The binder covers a mixed surface on MgrA, an HTH-type transcriptional regulator from Caloramator: a helix rich in basic and polar side chains, the loop that follows it, and hydrophobic patches on neighbouring helices. The design is a three-helix minibinder of 92 residues. Every structure and outcome here comes from computation, and none from measurement.

Target sequence: MTNKKIIMIFELFRNINRAINKRIDCRLGCLRFNPTDIYIMIQLINGEKKTLKELSIGIGLANSTVSEAVDRLEKEGLVKRERDTVDKRRVFIYATEKAFSYKKEFEDKNLKILQDILKDISDEDLNCILNGLTKLNDIVKERSEL

Starting binder: SSSSSLSSEEKEELLDKAEEKARELIKDFKKKGNNSKKAIKRLLHQMSQAAYDVLKSAADDDDDDDDDDDDDFLFFFNMMMMMINLFLLFLL

Here is the predicted structure of the unmutated complex.
Amino acid sequence: MTNKKIIMIFELFRNINRAINKRIDCRLGCLRFNPTDIYIMIQLINGEKKTLKELSIGIGLANSTVSEAVDRLEKEGLVKRERDTVDKRRVFIYATEKAFSYKKEFEDKNLKILQDILKDISDEDLNCILNGLTKLNDIVKERSEL
Amino acid sequence: SSSSSLSSEEKEELLDKAEEKARELIKDFKKKGNNSKKAIKRLLHQMSQAAYDVLKSAADDDDDDDDDDDDDFLFFFNMMMMMINLFLLFLL
Repeated sequence: MTNKKIIMIFELFRNINRAINKRIDCRLGCLRFNPTDIYIMIQLINGEKKTLKELSIGIGLANSTVSEAVDRLEKEGLVKRERDTVDKRRVFIYATEKAFSYKKEFEDKNLKILQDILKDISDEDLNCILNGLTKLNDIVKERSEL
Repeated sequence: SSSSSLSSEEKEELLDKAEEKARELIKDFKKKGNNSKKAIKRLLHQMSQAAYDVLKSAADDDDDDDDDDDDDFLFFFNMMMMMINLFLLFLL
């Protein structure tokens, strides 16, 4: 029934995303972190502590692959391992203060790009966009992911 | 270390390459007919790795310790989001 509108919404996301990417001052000098590294940080950057098994399940990769990425991230000072004081067979992995500092820097750069895109936008148009995206966010949150 | 920013045309070419790879991976995924959650997560990782490989093959390796490549990570992250969005569109 509304499949046409749903397709249009996703095509709008694609087009907006490409337009944002063209505004990024990209040099391709070096990429320190691969996709596995980034997925691990996404799992931990809200402050949750997770075991290696929990990370592997959440990402959908083998324990050995995730373990290697955790080792890299620990070497970079972005995560730490902490043995559970109650059940010493459990080892938790968590994001460090350095990781939270990188998160803030990343968010600040995103904000500056969005502020430039939305420069001179009327309050009315901004509220319209906010209301639409808020509704979508609320719908997605109510339908818990598996 | 310091190179000039990519032109809009160069960025478009990288985004087009990533989309082409994503479409190929999605097409192969649909042909196999395995729609398990594990298979979908594997596809998403394959697409993300393909985007990373596109950028690494275009990148200059001279400045591995350069702390000023946060914009490169932002570009890569948004490219991954584009590929994920493309997959969701194909499901419809």

Each variant is compared with the parent sequence, the best design up to that point. Substitutions are always in the binder.

What does L44K+K56A do in helix 2?

Prediction: The pair is predicted to diminish binding greatly, and the parent sequence stays. Binder L44 only grazes target Y39, while binder K56 lies against target L31. The variant cannot be placed reliably on the target, so its contacts are unknown. Either the added charge or the shortened side chain could be responsible.

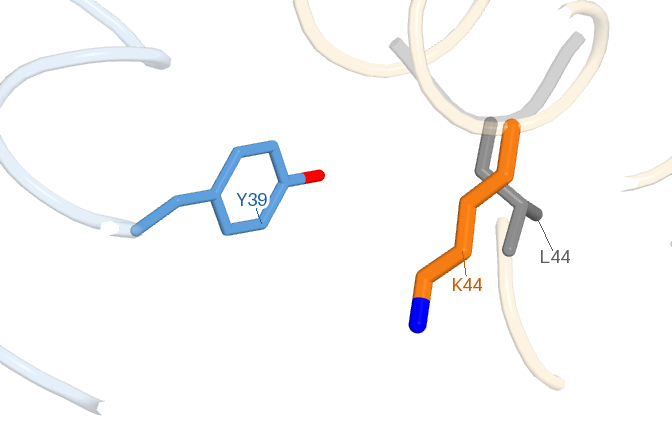
L44K near target Y39, with the variant laid onto the parent's pose; the old side chain is gray, the new one orange and target residues blue. In every panel, a dashed line is a polar contact in that particular model; the text counts only contacts that most of the models share.

How does D16E+D64F fare?

Prediction: Binding is predicted to stay about level, and neither substitution is kept. In helix 1, binder D16 forms a salt bridge with target R18, which the longer glutamate only brushes. Loop position 64 trades faint contact with target C30 and R32 for faint contact with G29, so the new ring finds little to bury itself against.

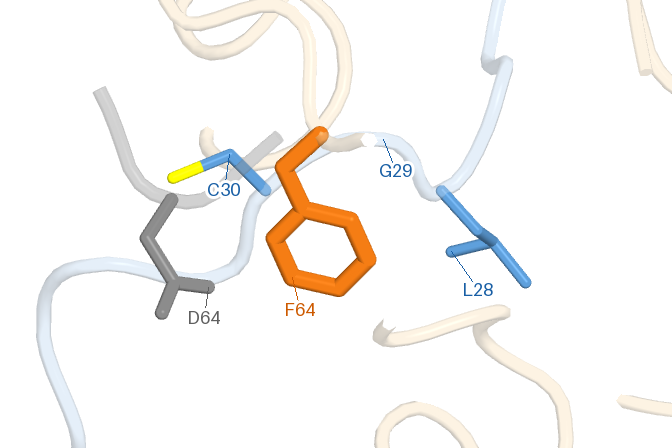
D64F beside target L28, G29 and C30, with the old binder laid onto the new pose.

What follows from L15F+F75W?

Prediction: Little change in binding is expected, so the parent sequence remains. Phenylalanine at 15, in helix 1, rests on target R18 and N21 as leucine does. Tryptophan at 75, in helix 3, keeps the contacts with target N21, I24 and C26 and adds hydrogen bonding to N21. The larger side chains seem to fit without a net benefit.

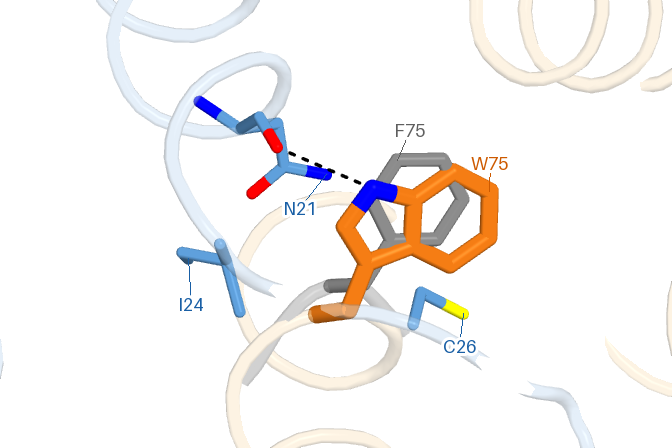
F75W with target N21, I24 and C26.

What is the effect of S3N, in the N-terminal loop?

Prediction: Modelled binding is essentially unchanged, and the substitution is dropped. Serine and asparagine both just skim target R27, as suits a position at the rim of the interface.

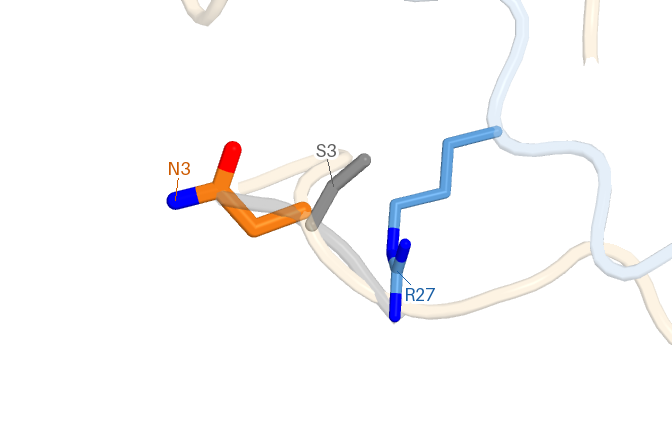
S3N next to target R27.

What happens with K11E+S48W?

Prediction: This variant is predicted to diminish binding sharply and is discarded. Binder K11, in helix 1, hydrogen-bonds to the backbone of target K22 and I24. Binder S48, in helix 2, fits against target P35 and Y39 and hydrogen-bonds to the latter. No dependable pose emerges for the variant. Glutamate cannot donate to backbone carbonyls as lysine can, and tryptophan may crowd the serine's niche, but the two effects cannot be separated.

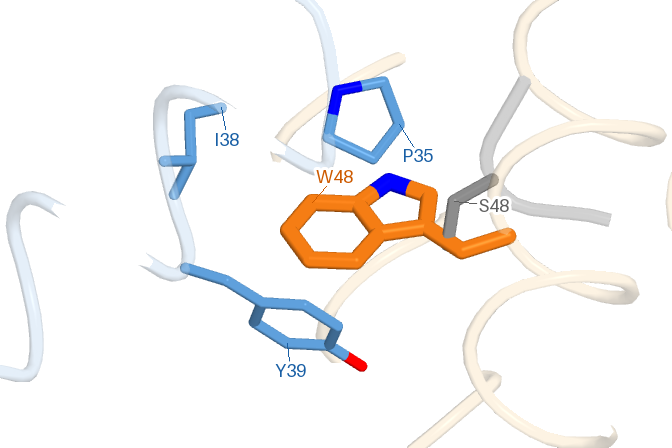
S48W with target P35, I38 and Y39.

Where does E19Q, in helix 1, leave the design?

Prediction: Predicted binding holds steady, and the parent sequence is retained. Binder E19 forms salt bridges with target R14 and R18, whereas glutamine has a hydrogen bond to R14. Binder K41 and H45 also gain hydrogen bonds, to the target G58 backbone and T36 respectively. The charge at 19 appears dispensable when a polar group replaces it.

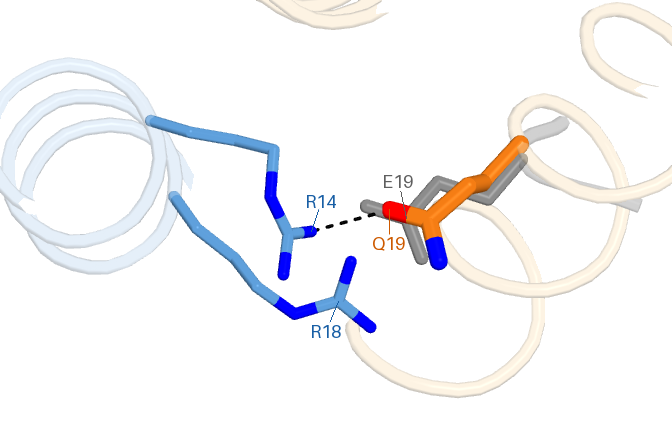
E19Q with target R14 and R18.

How does the design respond to N85M, in helix 3?

Prediction: No appreciable shift in binding is predicted, so asparagine stays. It makes only glancing contact with target F10, F13 and R14, while methionine settles against F13 and R14. Binder M80 meanwhile loses its contact with target Y39, which may offset the gain.

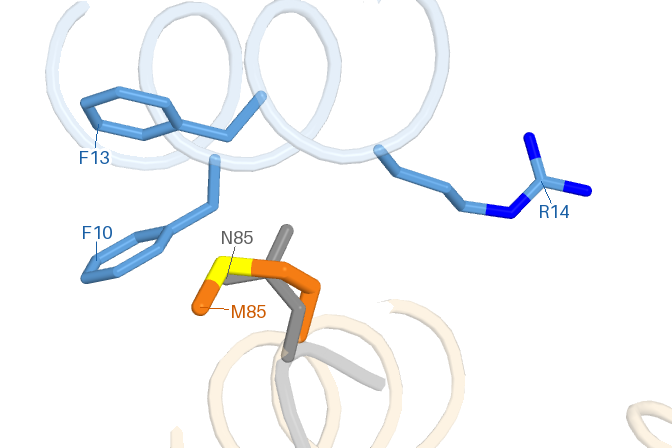
N85M with target F10, F13 and R14.

What does L55V do in helix 2?

Prediction: Computed binding is much the same, and valine is not adopted. Both side chains lie against target L28 and L31, suggesting that a smaller hydrophobic residue can serve this patch.

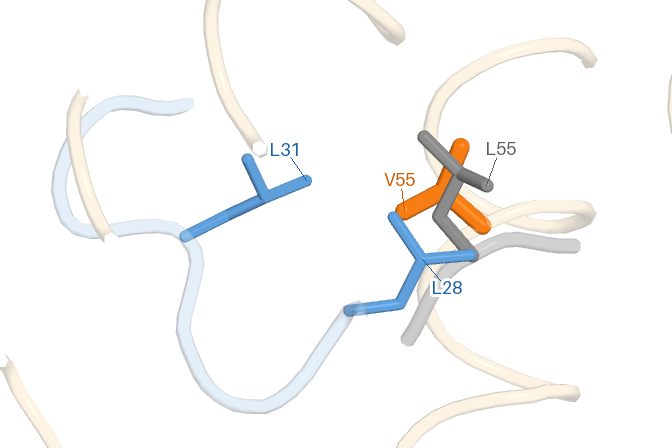
L55V with target L28 and L31.

What comes of D16N+M79R?

Prediction: Together they are predicted to diminish binding severely, and both are rejected. Asparagine removes the charge that pairs binder D16 with target R18. Arginine adds a positive charge in helix 3, where binder M79 grazes target N21. The variant has no trustworthy pose. Both changes make the binder more positive near a basic target helix, a plausible cause, though neither is tested alone.

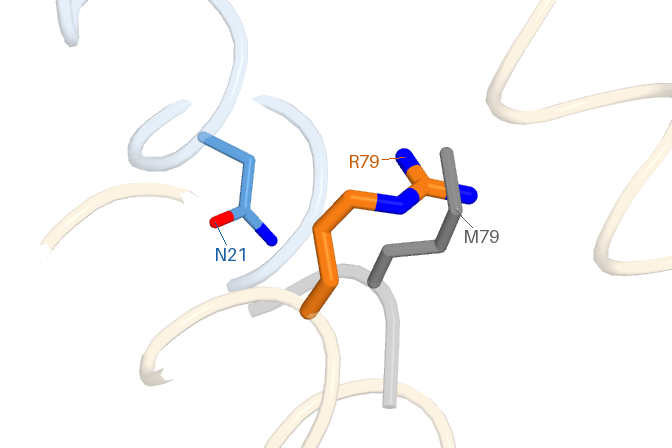
M79R near target N21.

How does Y52H+F73L compare with the parent sequence?

Prediction: The two are predicted to bind about equally, so the parent sequence stands. Binder Y52, in helix 2, hydrogen-bonds to the target L31 backbone and rests on L31, N34 and P35. Histidine bonds to the F33 backbone instead and lies against F33 and P35. In helix 3, position 73 shifts from target L31, R32 and F33 to F33, I38 and F106. The pair seems to offer an equivalent fit.

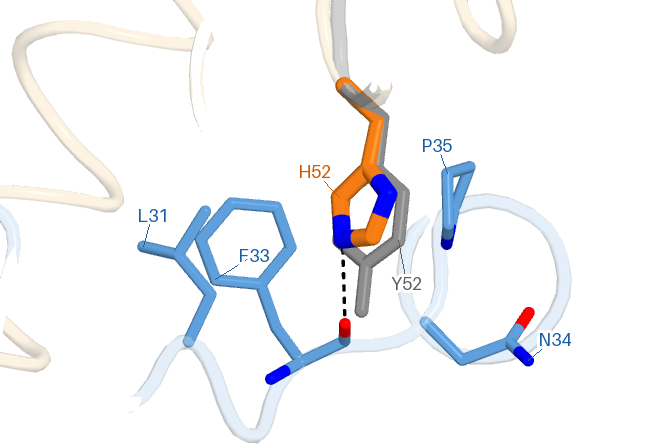
Y52H with target L31, F33, N34 and P35.

What about A59V, in the loop after helix 2?

Prediction: Binding is expected to be roughly unaltered, and alanine stays. It sits against target L28, whereas valine only brushes L28, G29 and C30. Binder D72 gains a hydrogen bond to the target C30 backbone, without an overall advantage.

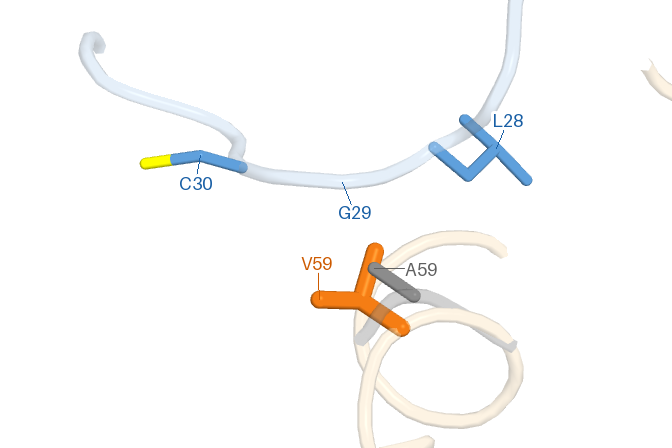
A59V with target L28, G29 and C30.

What does D64M do in the same loop?

Prediction: The substitution is predicted to be neutral for binding and is not kept. Aspartate has slight contact with target C30 and R32, and methionine has no lasting contact at all. As with phenylalanine earlier, a hydrophobic side chain here finds little to engage.

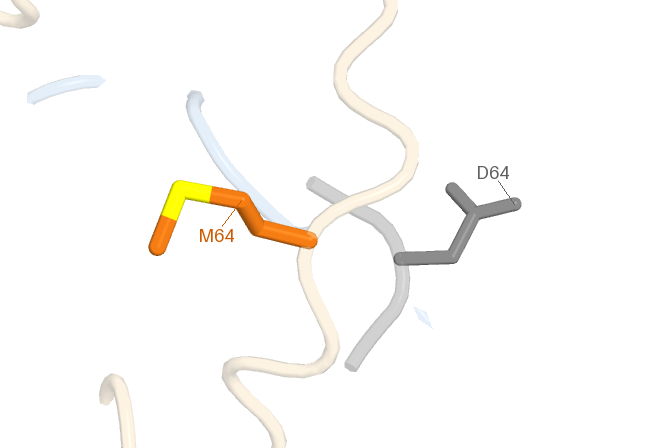
D64M, with the old binder laid onto the new pose and no target residue close enough to be drawn.

How does Y52L, in helix 2, fare?

Prediction: A large loss of binding is predicted, so tyrosine stays. The variant cannot be positioned with any certainty. Leucine lacks both the ring that covers target L31, N34 and P35 and a polar group to bond with the loop's backbone. Histidine, tolerated alongside F73L, has both features, which suggests that hydrophobicity alone is insufficient here.

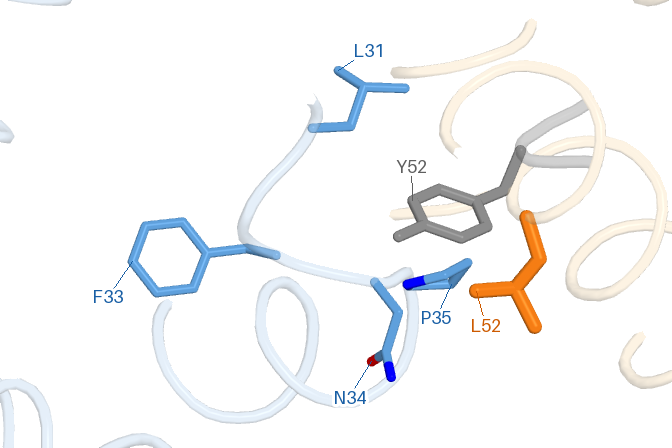
Y52L with target L31, F33, N34 and P35, the variant laid onto the parent's pose.

What follows from L15Q, in helix 1?

Prediction: L15Q is predicted to boost binding, and the variant becomes the parent sequence. Glutamine keeps leucine's contacts with target R18 and N21 and adds a hydrogen bond to N21. Its amide probably suits this polar surface better than leucine or the phenylalanine tried earlier. Elsewhere, binder Q49 meets target P35, and binder H45 engages T36 and Y39, although those H45 contacts also appear in neutral variants.

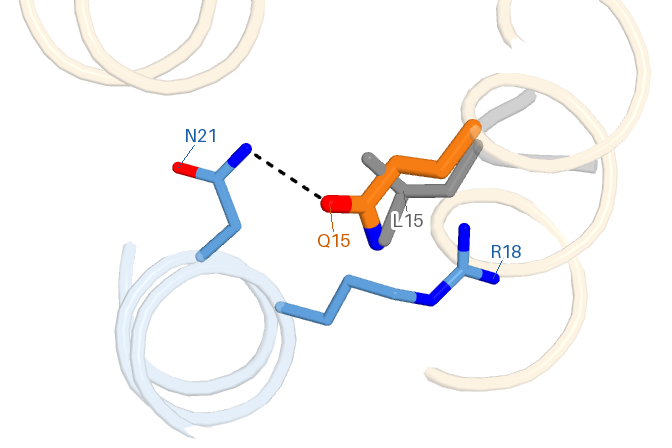
L15Q with target R18 and N21.

What is the effect of Y52F, in helix 2?

Prediction: Y52F is predicted to diminish binding and is set aside. The ring still covers target L31, N34 and P35 and also reaches F33, but without the hydroxyl the hydrogen bond to the L31 backbone is gone. Taken with histidine and leucine, this suggests that the ring preserves the fit while a polar group adds a useful anchor.

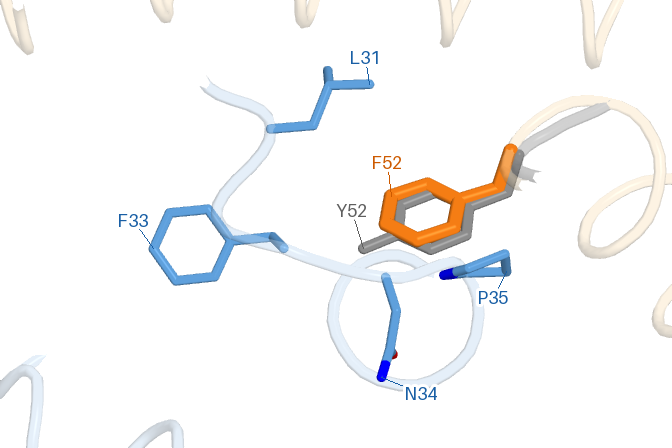
Y52F with target L31, F33, N34 and P35.

What happens with Q15H, in helix 1?

Prediction: Expected binding hardly moves, so glutamine is retained. Histidine likewise lies against target R18 and N21 and hydrogen-bonds to N21. This supports the idea that position 15 benefits from a hydrogen-bonding side chain, whether amide or ring.

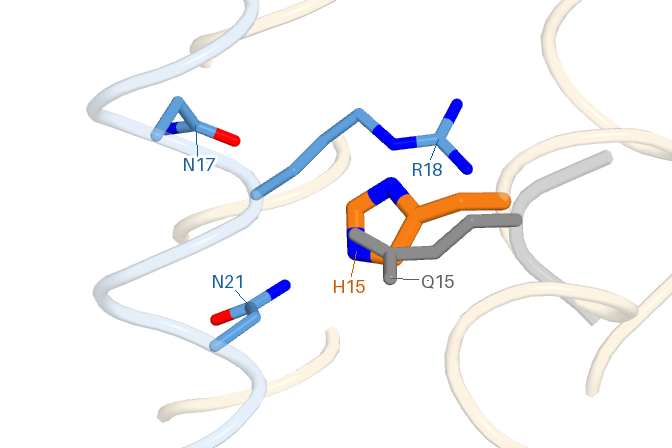
Q15H with target N17, R18 and N21.

How does the design respond to F77N, in helix 3?

Prediction: Weaker binding is predicted, and phenylalanine stays. In the current parent sequence, binder F77 nestles against target I38 and F106, while asparagine only grazes F106. Binder Q49 and M80 also lose their contacts with target P35 and Y39, respectively. A small polar side chain probably leaves this hydrophobic patch underfilled.

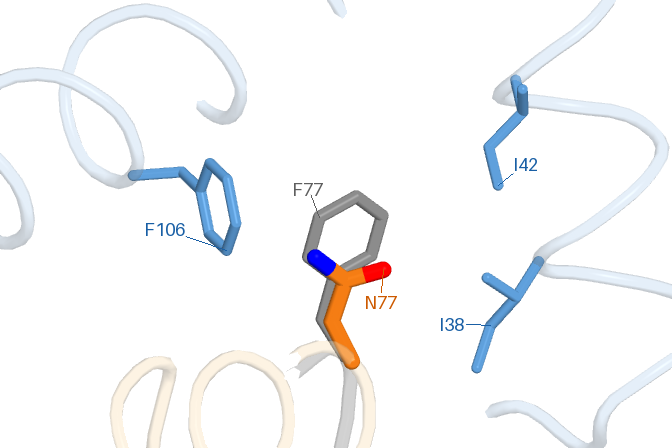
F77N with target I38, I42 and F106.

What comes of S5P+D70I?

Prediction: The pair is predicted to boost binding, and both substitutions are carried forward. In the N-terminal loop, binder S5 hydrogen-bonds to target D25, and proline rests against that residue instead. In helix 3, binder D70 sits close to the like charge of target E105. Isoleucine removes that pairing and lies against target Y102, E105, F106 and K109. Binder F73 also gains contact with target Y102, while binder K56 leaves target L31. Less repulsion and more nonpolar burial at 70 offer a plausible explanation, but neither substitution is tested alone.

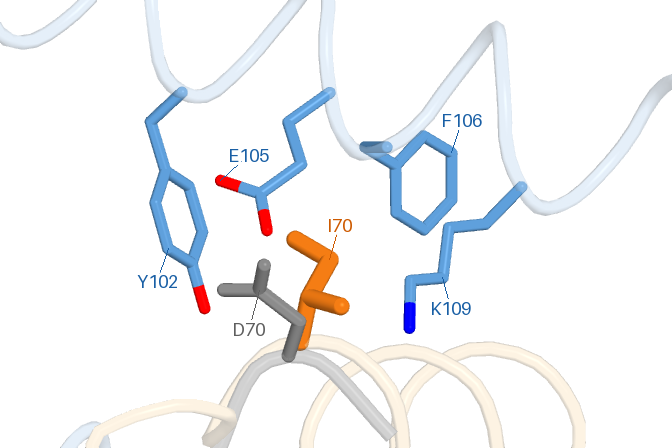
D70I with target Y102, E105, F106 and K109.

The best design overall is the starting binder with S5P+L15Q+D70I. It is predicted to bind far better than the start, with a confidently modelled interface.

Final binder: SSSSPLSSEEKEELQDKAEEKARELIKDFKKKGNNSKKAIKRLLHQMSQAAYDVLKSAADDDDDDDDDDIDDFLFFFNMMMMMINLFLLFLL

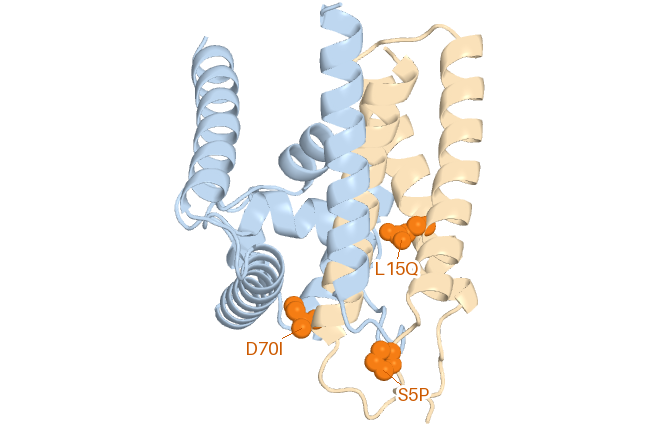
The final complex, with the target pale blue, the binder pale orange and side chains that differ from the start shown as orange spheres.

What does this target want from a binder?

The predictions favor side chains matched to each part of the surface. Binder position 52 does best with a ring that can also hydrogen-bond to the target loop's backbone around L31 and F33. Position 15 favors glutamine or histidine, bonding to target N21. Position 77 favors a large hydrophobic side chain against target I38 and F106. Isoleucine at 70, beside target E105 and F106, is favored in combination with proline at 5.

Other modelled contacts are less well tested. Binder F73, L74, F76 and M80 extend the hydrophobic core, and L88, L89 and L92 cover target F10. Binder L6, K11, D60 and D72 hydrogen-bond to the target backbone in and around the loop, while acidic residues on helix 1 meet target R14 and R18.

The predictions argue against losing the ring or hydrogen bond at 52, or making 77 small and polar. They also disfavor L44K+K56A, K11E+S48W and D16N+M79R, each as a pair. The substitutions tried at peripheral positions 3, 59 and 64 offer no predicted gain.